# Reshaping a nanobody against a universal stress protein

Our target was a universal stress protein from Nocardioides sp., or possibly one domain of it: MGDPSGVIVVGVDGSAGAAAALDFALAEGWKRGCTVEVVTAWLGAGHPEGTPESDDLTEGRARVHHMQGDVVARCLEDRPDVPDLERVVVHDYAGRVLVARAERASMVVVGSGTPSTVSHQVLGSVAEYCVRHSPVPVVIVPAPARLERRAAVAAHVG

We began with this 125-residue nanobody: QVQLVESGGGSVQAGGSLRLSCAASGTSFKILTMGWFRQAPGKEREGVAALNIVRGSTYYADSVKGRFTVSLDNAKNTVYLQMNSLKPEDTALYYCAAAFMNLLRKPKEEDFDYWGQGTQVTVSA

The predicted pose of the binder on its target:
Amino acid sequence: MGDPSGVIVVGVDGSAGAAAALDFALAEGWKRGCTVEVVTAWLGAGHPEGTPESDDLTEGRARVHHMQGDVVARCLEDRPDVPDLERVVVHDYAGRVLVARAERASMVVVGSGTPSTVSHQVLGSVAEYCVRHSPVPVVIVPAPARLERRAAVAAHVG
Amino acid sequence: QVQLVESGGGSVQAGGSLRLSCAASGTSFKILTMGWFRQAPGKEREGVAALNIVRGSTYYADSVKGRFTVSLDNAKNTVYLQMNSLKPEDTALYYCAAAFMNLLRKPKEEDFDYWGQGTQVTVSA
């Protein structure tokens, strides 16, 4: 067993909840002296037959890295205390990536996601996957429209 | 969004010194790491030095450790690379870059979000 006390994993995608999840993780990482590992998983639309050239994957990674950077930049603005922060972009399903990285972390932070309106789901699929499969505590941060004030309070309380 | 402008390049004889500057402008968002890369003719671009702006930690490639020093002037949003005891092998186009992440042991190009246009450093024997 390594010492997982040094890492909080937070899942960040382009969703409305990503900034709230990251803001919580940054506040918690600062309080605990943990590195916050910002993880974004992505899957491109189907690749053409043959060899999807490294350029396609490189360009896709670059766009996702840029999106992730934008979310990070917004969360860092006006924040006085910033924990150590690392960024990871992986071409894979988000739930699998987050759970795998959680094995070397003390906590996984995700947004609640967008529940299906047809099926009365409370959580989006990535959050549900993490809850079912994570080897460590999972913190689910609700979407920002309803809970922006609560996220700001959580960042101050820790 | 962020614009990075390098300056301070030029020609110097071996053993000399130069100070490169990288001025950042544009956006109000916080940059966590500034890095310096260099590319000699016919070679791949390599990471030379990096500075985590918030914590002050630094990285230097083995080939420049002890000779190069990176520093920050927050008031001017400018990062400097002081290059002492220059060698002909240091001849290259030097780029600054900015990233929203902590300092890595070795700066990797793929981790940097913004890049300058480069400034030429030439060290003659």
């Amino acid at each position: 067993m390594g010492d997982p006390s040094g890492v909080i994993v937070v899942g960040v995608d382009g969703s409305a909840g990503a900034a709230a999840a990251l803001d919580f993780a940054l506040a918690e990482g600062w309080k605990r002296g943990c590195t916050v590992e910002v993880v974004t998983a992505w899957l491109g639309a189907g690749h053409p037959e043959g060899t999807p050239e490294s350029d396609d994957l490189t360009e896709g990674r670059a766009r996702v890295h840029h999106m992730q950077g934008d979310v990070v930049a917004r969360c860092l603005e006006d924040r006085p205390d910033v924990p150590d922060l690392e960024r990871v972009v992986v071409h894979d399903y988000a739930g699998r990536v987050l759970v795998a990285r959680a094995e070397r972390a003390s906590m996984v932070v995700v947004g609640s996601g967008t529940p299906s309106t047809v099926s009365h789901q409370v959580l989006g699929s990535v959050a549900e996957y993490c809850v079912r499969h994570s080897p460590v505590p999972v913190v689910i941060v609700p979407a920002p429209a309803r809970l922006e004030r609560r996220a700001a309070v959580a960042a101050h309380v820790g | 969004q962020v614009q990075l402008v390098e300056s301070g390049g030029g020609s110097v004889q071996a053993g000399g010194s130069l100070r490169l500057s990288c001025a950042a402008s544009g956006t109000s968002f916080k940059i966590l790491t500034m890095g310096w890369f260099r590319q000699a003719p016919g070679k791949e671009r390599e990471g030379v030095a990096a500075l985590n702006i918030v914590r002050g930690s630094t990285y230097y490639a083995d080939s420049v450790k002890g000779r190069f020093t990176v520093s920050l002037d927050n008031a001017k949003n400018t990062v400097y690379l002081q290059m002492n005891s220059l060698k002909p092998e240091d001849t290259a186009l030097y780029y600054c870059a900015a990233a929203f992440m902590n300092l890595l042991r070795k700066p990797k190009e793929e981790d940097f979000d913004y890049w300058g246009q480069g400034t030429q450093v030439t060290v003659s024997a």

Let's look at the site first, numbering each chain sequentially rather than by an antibody scheme. On the target, a helical stretch ran from Arg61 and His65 to a nonpolar patch of Gly69, Val72, Ala73 and Leu76. A loop carrying Asp78, Val82 and Asp84 then led into a strand bearing Leu85, Glu86 and Arg87. The nanobody met this surface with all three of its binding loops, CDR1, CDR2 and CDR3.

Every structure and binding outcome here was computed, and none was measured. Each mutant was built on, and compared with, the best design up to that point, which I'll call the reference.

## L32H

The L32H mutant looked, in prediction, like a far worse binder than the reference. The binder's Leu32, in CDR1, had rested against the target's Leu85. With histidine there, no reliable binding position emerged, perhaps because a polar ring suited this greasy spot poorly.

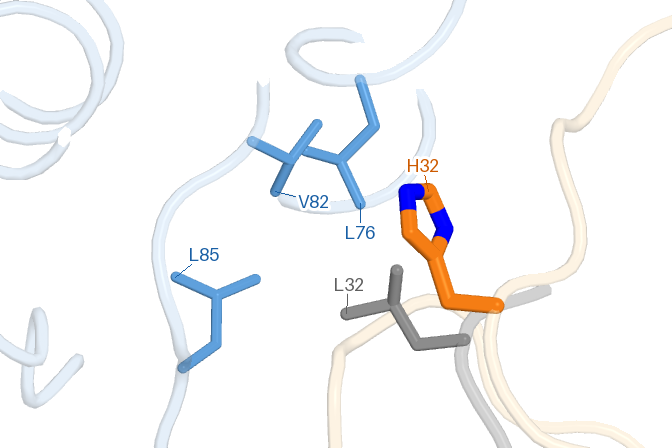
L32H beside the target's Leu76, Val82 and Leu85, with the old side chain gray, the new one orange and target residues blue. Throughout, dashed lines are the polar contacts of just the one model drawn; the discussion ignores those that don't recur across predictions.

## F100L

Under F100L, predicted affinity rose sharply, and this became the reference. In CDR3, Phe100 had covered the target's Gly69, Val72 and Ala73, and leucine kept Val72 and Ala73. The binder's Phe29 also reached the target's Leu76, although its Lys30 lost a hydrogen bond to the backbone of Arg79. A compact, branched side chain may have fitted the helix better than a flat ring.

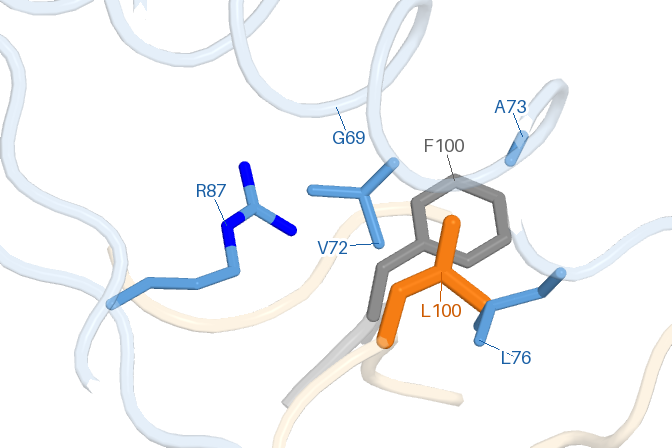
F100L with the target's Gly69, Val72, Ala73, Leu76 and Arg87.

## M101G

M101G was predicted to make the binder less potent, so the reference stayed. Met101, in CDR3, had lain against the target's Leu85 and Arg87, which glycine only grazed. The nanobody shifted: its Ile31 found the target's Leu76 and Val82, and its Arg55 paired with Glu86, but its Phe29 left the helix. Apparently the gains did not cover the losses.

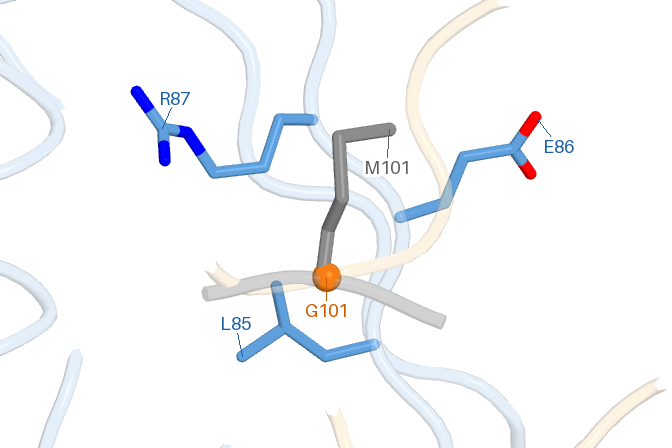
M101G with the target's Leu85, Glu86 and Arg87.

## L100H

For L100H, computed binding strength shrank greatly. Histidine kept leucine's contacts with the target's Val72 and Ala73 and even added Leu76, while the binder's Phe29 lost Leu76. So touching the patch was not enough. Burying a polar ring against nonpolar side chains probably carried a cost.

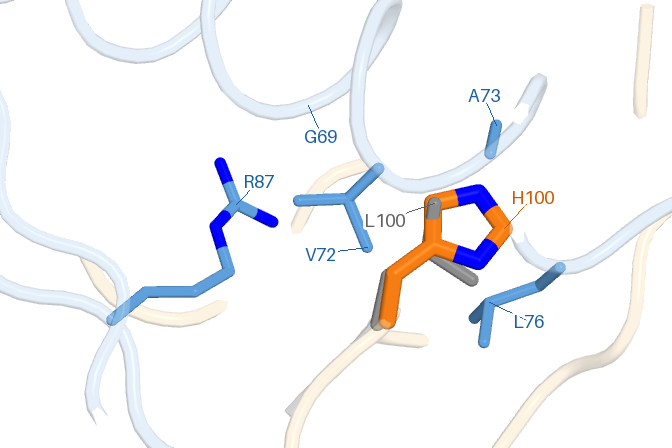
L100H with the target's Gly69, Val72, Ala73, Leu76 and Arg87.

## L32D

L32D looked like a much weaker binder in the model. In this reference, Leu32 sat against the target's Val82, and aspartate left the nanobody without a credible placement. Taken with the histidine mutant, that suggested a need for a hydrophobic side chain here.

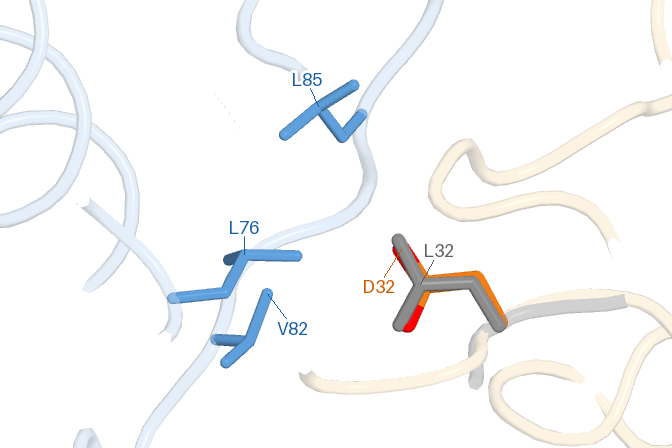
L32D, laid onto the earlier design's pose, with the target's Leu76, Val82 and Leu85.

## F29N

Under F29N, predicted affinity went down. Phe29, in CDR1, had spanned the target's Ala73 and Leu76, whereas asparagine reached only Ala73. The smaller, polar side chain presumably covered too little of the nonpolar helix face.

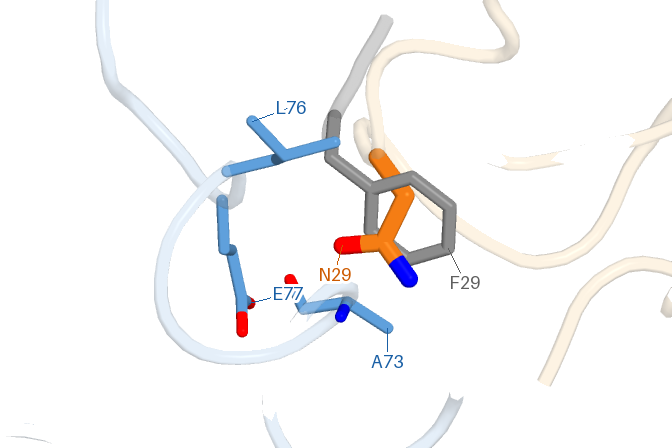
F29N with the target's Ala73, Leu76 and Glu77.

## S28Y + M101W + L104Y

S28Y + M101W + L104Y was expected to leave the binder far less potent. In CDR1, Ser28 had shared a backbone hydrogen bond with the target's Asp78. In CDR3, Met101 had contacted the target's Leu85 and Arg87, while Leu104 had no steady partner. The mutant could not be placed with confidence. The added aromatic bulk may have crowded the interface, but we cannot blame any single substitution.

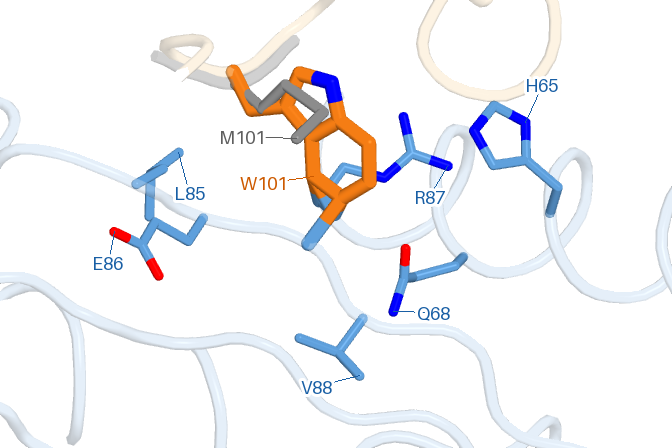
M101W with the target's His65, Gln68, Leu85, Glu86, Arg87 and Val88.

## V54L + A99L + M101G

For V54L + A99L + M101G, predicted binding strength grew, giving us a new reference. Neither Val54 in CDR2 nor Ala99 in CDR3 had held a steady contact. Now Leu54 leaned on the target's Asp84 and Leu99 on its Arg87, while Gly101 gave up methionine's packing and merely brushed Leu85.

The nanobody shifted much as it had with M101G alone, with Ile31 replacing Phe29 at the target's Leu76, and Arg55 reaching Glu86. Since glycine alone had been unfavorable, one or both leucines evidently made the difference, possibly by supplying fresh packing.

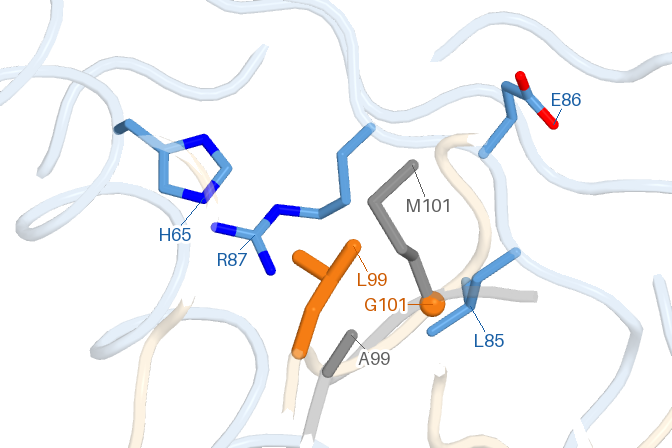
M101G and A99L with the target's His65, Leu85, Glu86 and Arg87.

## N102I

N102I looked like a worse binder than the reference in prediction. Asn102, in CDR3, had formed backbone-to-backbone hydrogen bonds with the target's Leu85 and Arg87, and had also bonded to Glu86. Isoleucine only skimmed the stretch from Pro83 to Glu86, the pose moved, and the binder's Arg55 lost Glu86. A branched, nonpolar side chain cannot hydrogen-bond, and it may also have disturbed the backbone pairing.

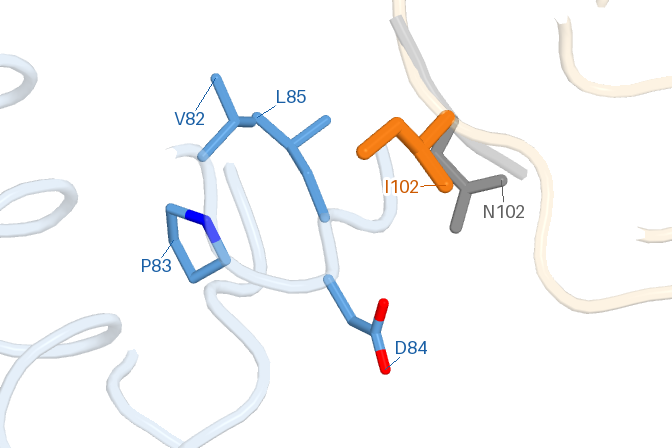
N102I with the target's Val82, Pro83, Asp84 and Leu85, the old binder laid onto the new pose.

## L100F

Under L100F, modelled affinity fell. Leu100 had contacted the target's Val72 and Ala73, with its backbone bonded to Arg87. Phenylalanine lay on Gly69 and Ala73 instead, and the nanobody moved, gaining hydrogen bonds to Arg61 and His65 but loosening its hold on Asp84, Glu86 and Arg87. Leucine had now been favored over phenylalanine in two different backgrounds.

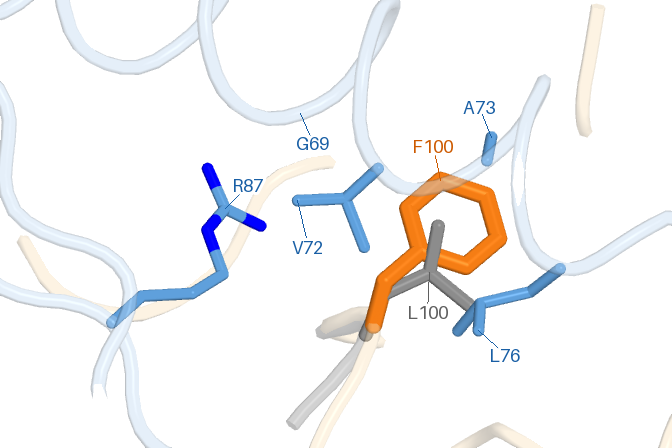
L100F with the target's Gly69, Val72, Ala73, Leu76 and Arg87.

## E110S

E110S was predicted to leave the binder about as potent, and we kept the reference. Glu110, in CDR3, had formed a salt bridge with the target's Arg61, while serine made only glancing contact with Arg61, Ala62 and His65. That bridge seemingly contributed little, as is common for ion pairs exposed to water.

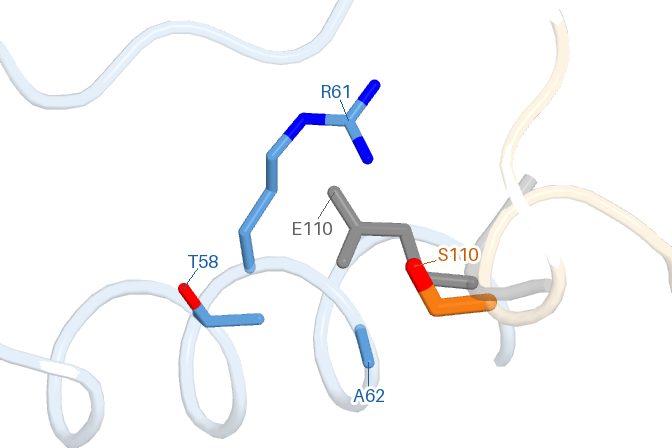
E110S with the target's Thr58, Arg61 and Ala62.

## L100M + G101L + L103H

For L100M + G101L + L103H, all in CDR3, computed binding strength dropped steeply. Met100 traded the target's Val72 for Gly69 and lost the backbone bond to Arg87. Positions 101 and 103 had hardly engaged the target, but Leu101 now met its Leu76, Val82 and Leu85, and His103 bonded to the Leu85 backbone and lay against Glu86.

In the shifted pose, the binder's Arg105 took over Glu86 from Arg55. With so much gained as well as lost, the contacts did not explain the size of the drop.

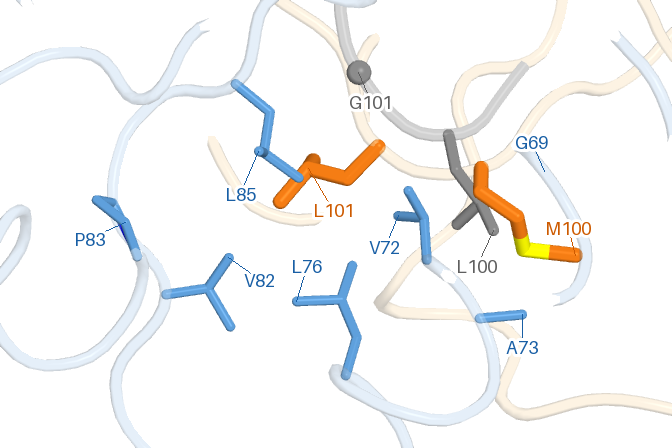
L100M and G101L with the target's Gly69, Val72, Ala73, Leu76, Val82, Pro83 and Leu85.

## R55E

The R55E mutant looked like a far poorer binder in the model. Arg55, in CDR2, had made salt bridges with the target's Asp84 and Glu86. With glutamate, no dependable pose was found, most likely because the charge reversal turned attraction into repulsion.

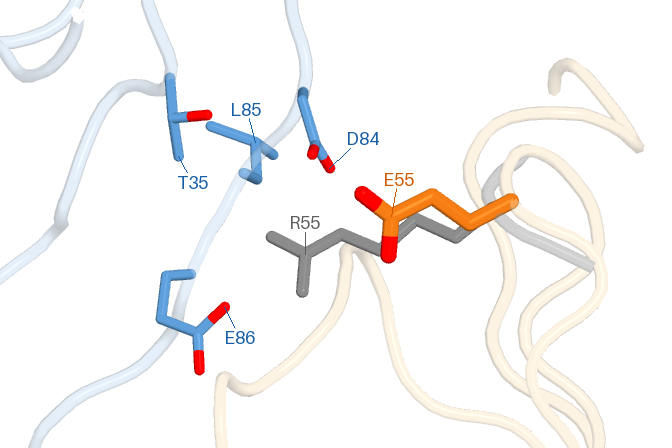
R55E, laid onto the earlier design's pose, with the target's Thr35, Asp84, Leu85 and Glu86.

## L99I + N102D + D113Y

Under L99I + N102D + D113Y, predicted affinity fell a long way. All three CDR3 positions had engaged the target's Arg87: Leu99 by packing, Asn102 through its backbone, and Asp113 by a salt bridge. The mutant found no convincing position. Losing that bridge could have hurt, as could bringing a negative charge near the target's Asp84 and Glu86, but the effects could not be separated.

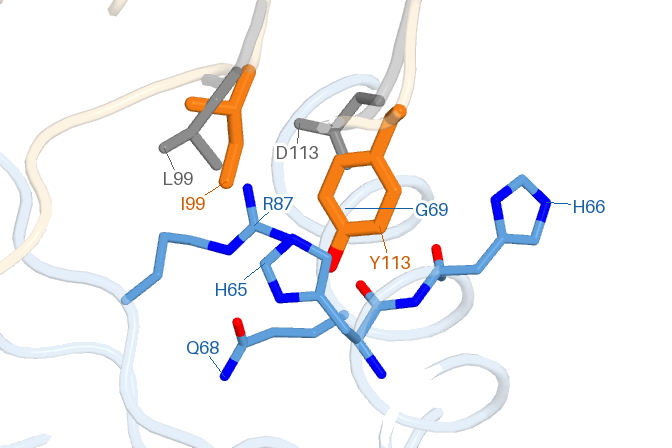
D113Y and L99I, laid onto the earlier design's pose, with the target's His65, His66, Gln68, Gly69 and Arg87.

## N102S

N102S was predicted to make the binder more potent, and it became the reference. Serine kept asparagine's backbone pairing with the target's Leu85, gave up the bonds to Glu86 and Arg87, and hydrogen-bonded to Asp84.

As the nanobody shifted, its Phe29 returned to the target's Ala73 and Leu76, and its Ser28 bonded to Asp78, while its Ile31 and Leu54 lost their packing. A small hydroxyl side chain may have let CDR3 hold the strand while CDR1 settled onto the helix.

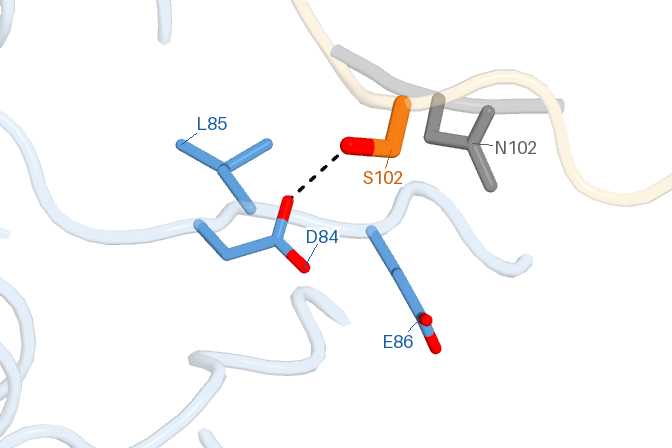
N102S with the target's Asp84, Leu85 and Glu86.

## The final design

That mutant was the best overall, carrying V54L + A99L + F100L + M101G + N102S. It was predicted to bind far better than the starting nanobody, with a confidently modelled interface.

Here is its sequence: QVQLVESGGGSVQAGGSLRLSCAASGTSFKILTMGWFRQAPGKEREGVAALNILRGSTYYADSVKGRFTVSLDNAKNTVYLQMNSLKPEDTALYYCAALLGSLLRKPKEEDFDYWGQGTQVTVSA

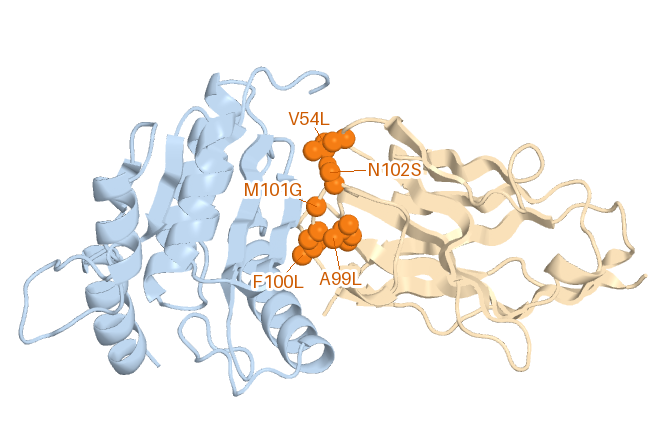
The whole final complex, with the target pale blue, the binder pale orange and the side chains that differ from the start as orange spheres.

## What this target wants

First, the predictions favored hydrophobic cover for the target's helix and neighboring loop. That meant leucine at binder position 100 against Val72, Ala73 and Leu76, phenylalanine at 29 alongside it, and leucine at 32 against Val82. Polar replacements fared worse at each of these positions, as did phenylalanine at 100.

Second, they favored polar partners along the target's strand: arginine at binder position 55 facing Asp84 and Glu86, and a small, neutral hydrogen-bonding residue at 102, with serine ahead of asparagine and isoleucine behind it. The binder's Asp113 kept its salt bridge to the target's Arg87, though it was never changed alone. The charge at binder position 110 appeared dispensable.

Finally, the predictions argued against an acidic residue at 55 and against adding aromatic bulk at 28, 101 and 104 together. They favored glycine at 101 only in company with the leucines at 54 and 99, so those three are best treated as a set.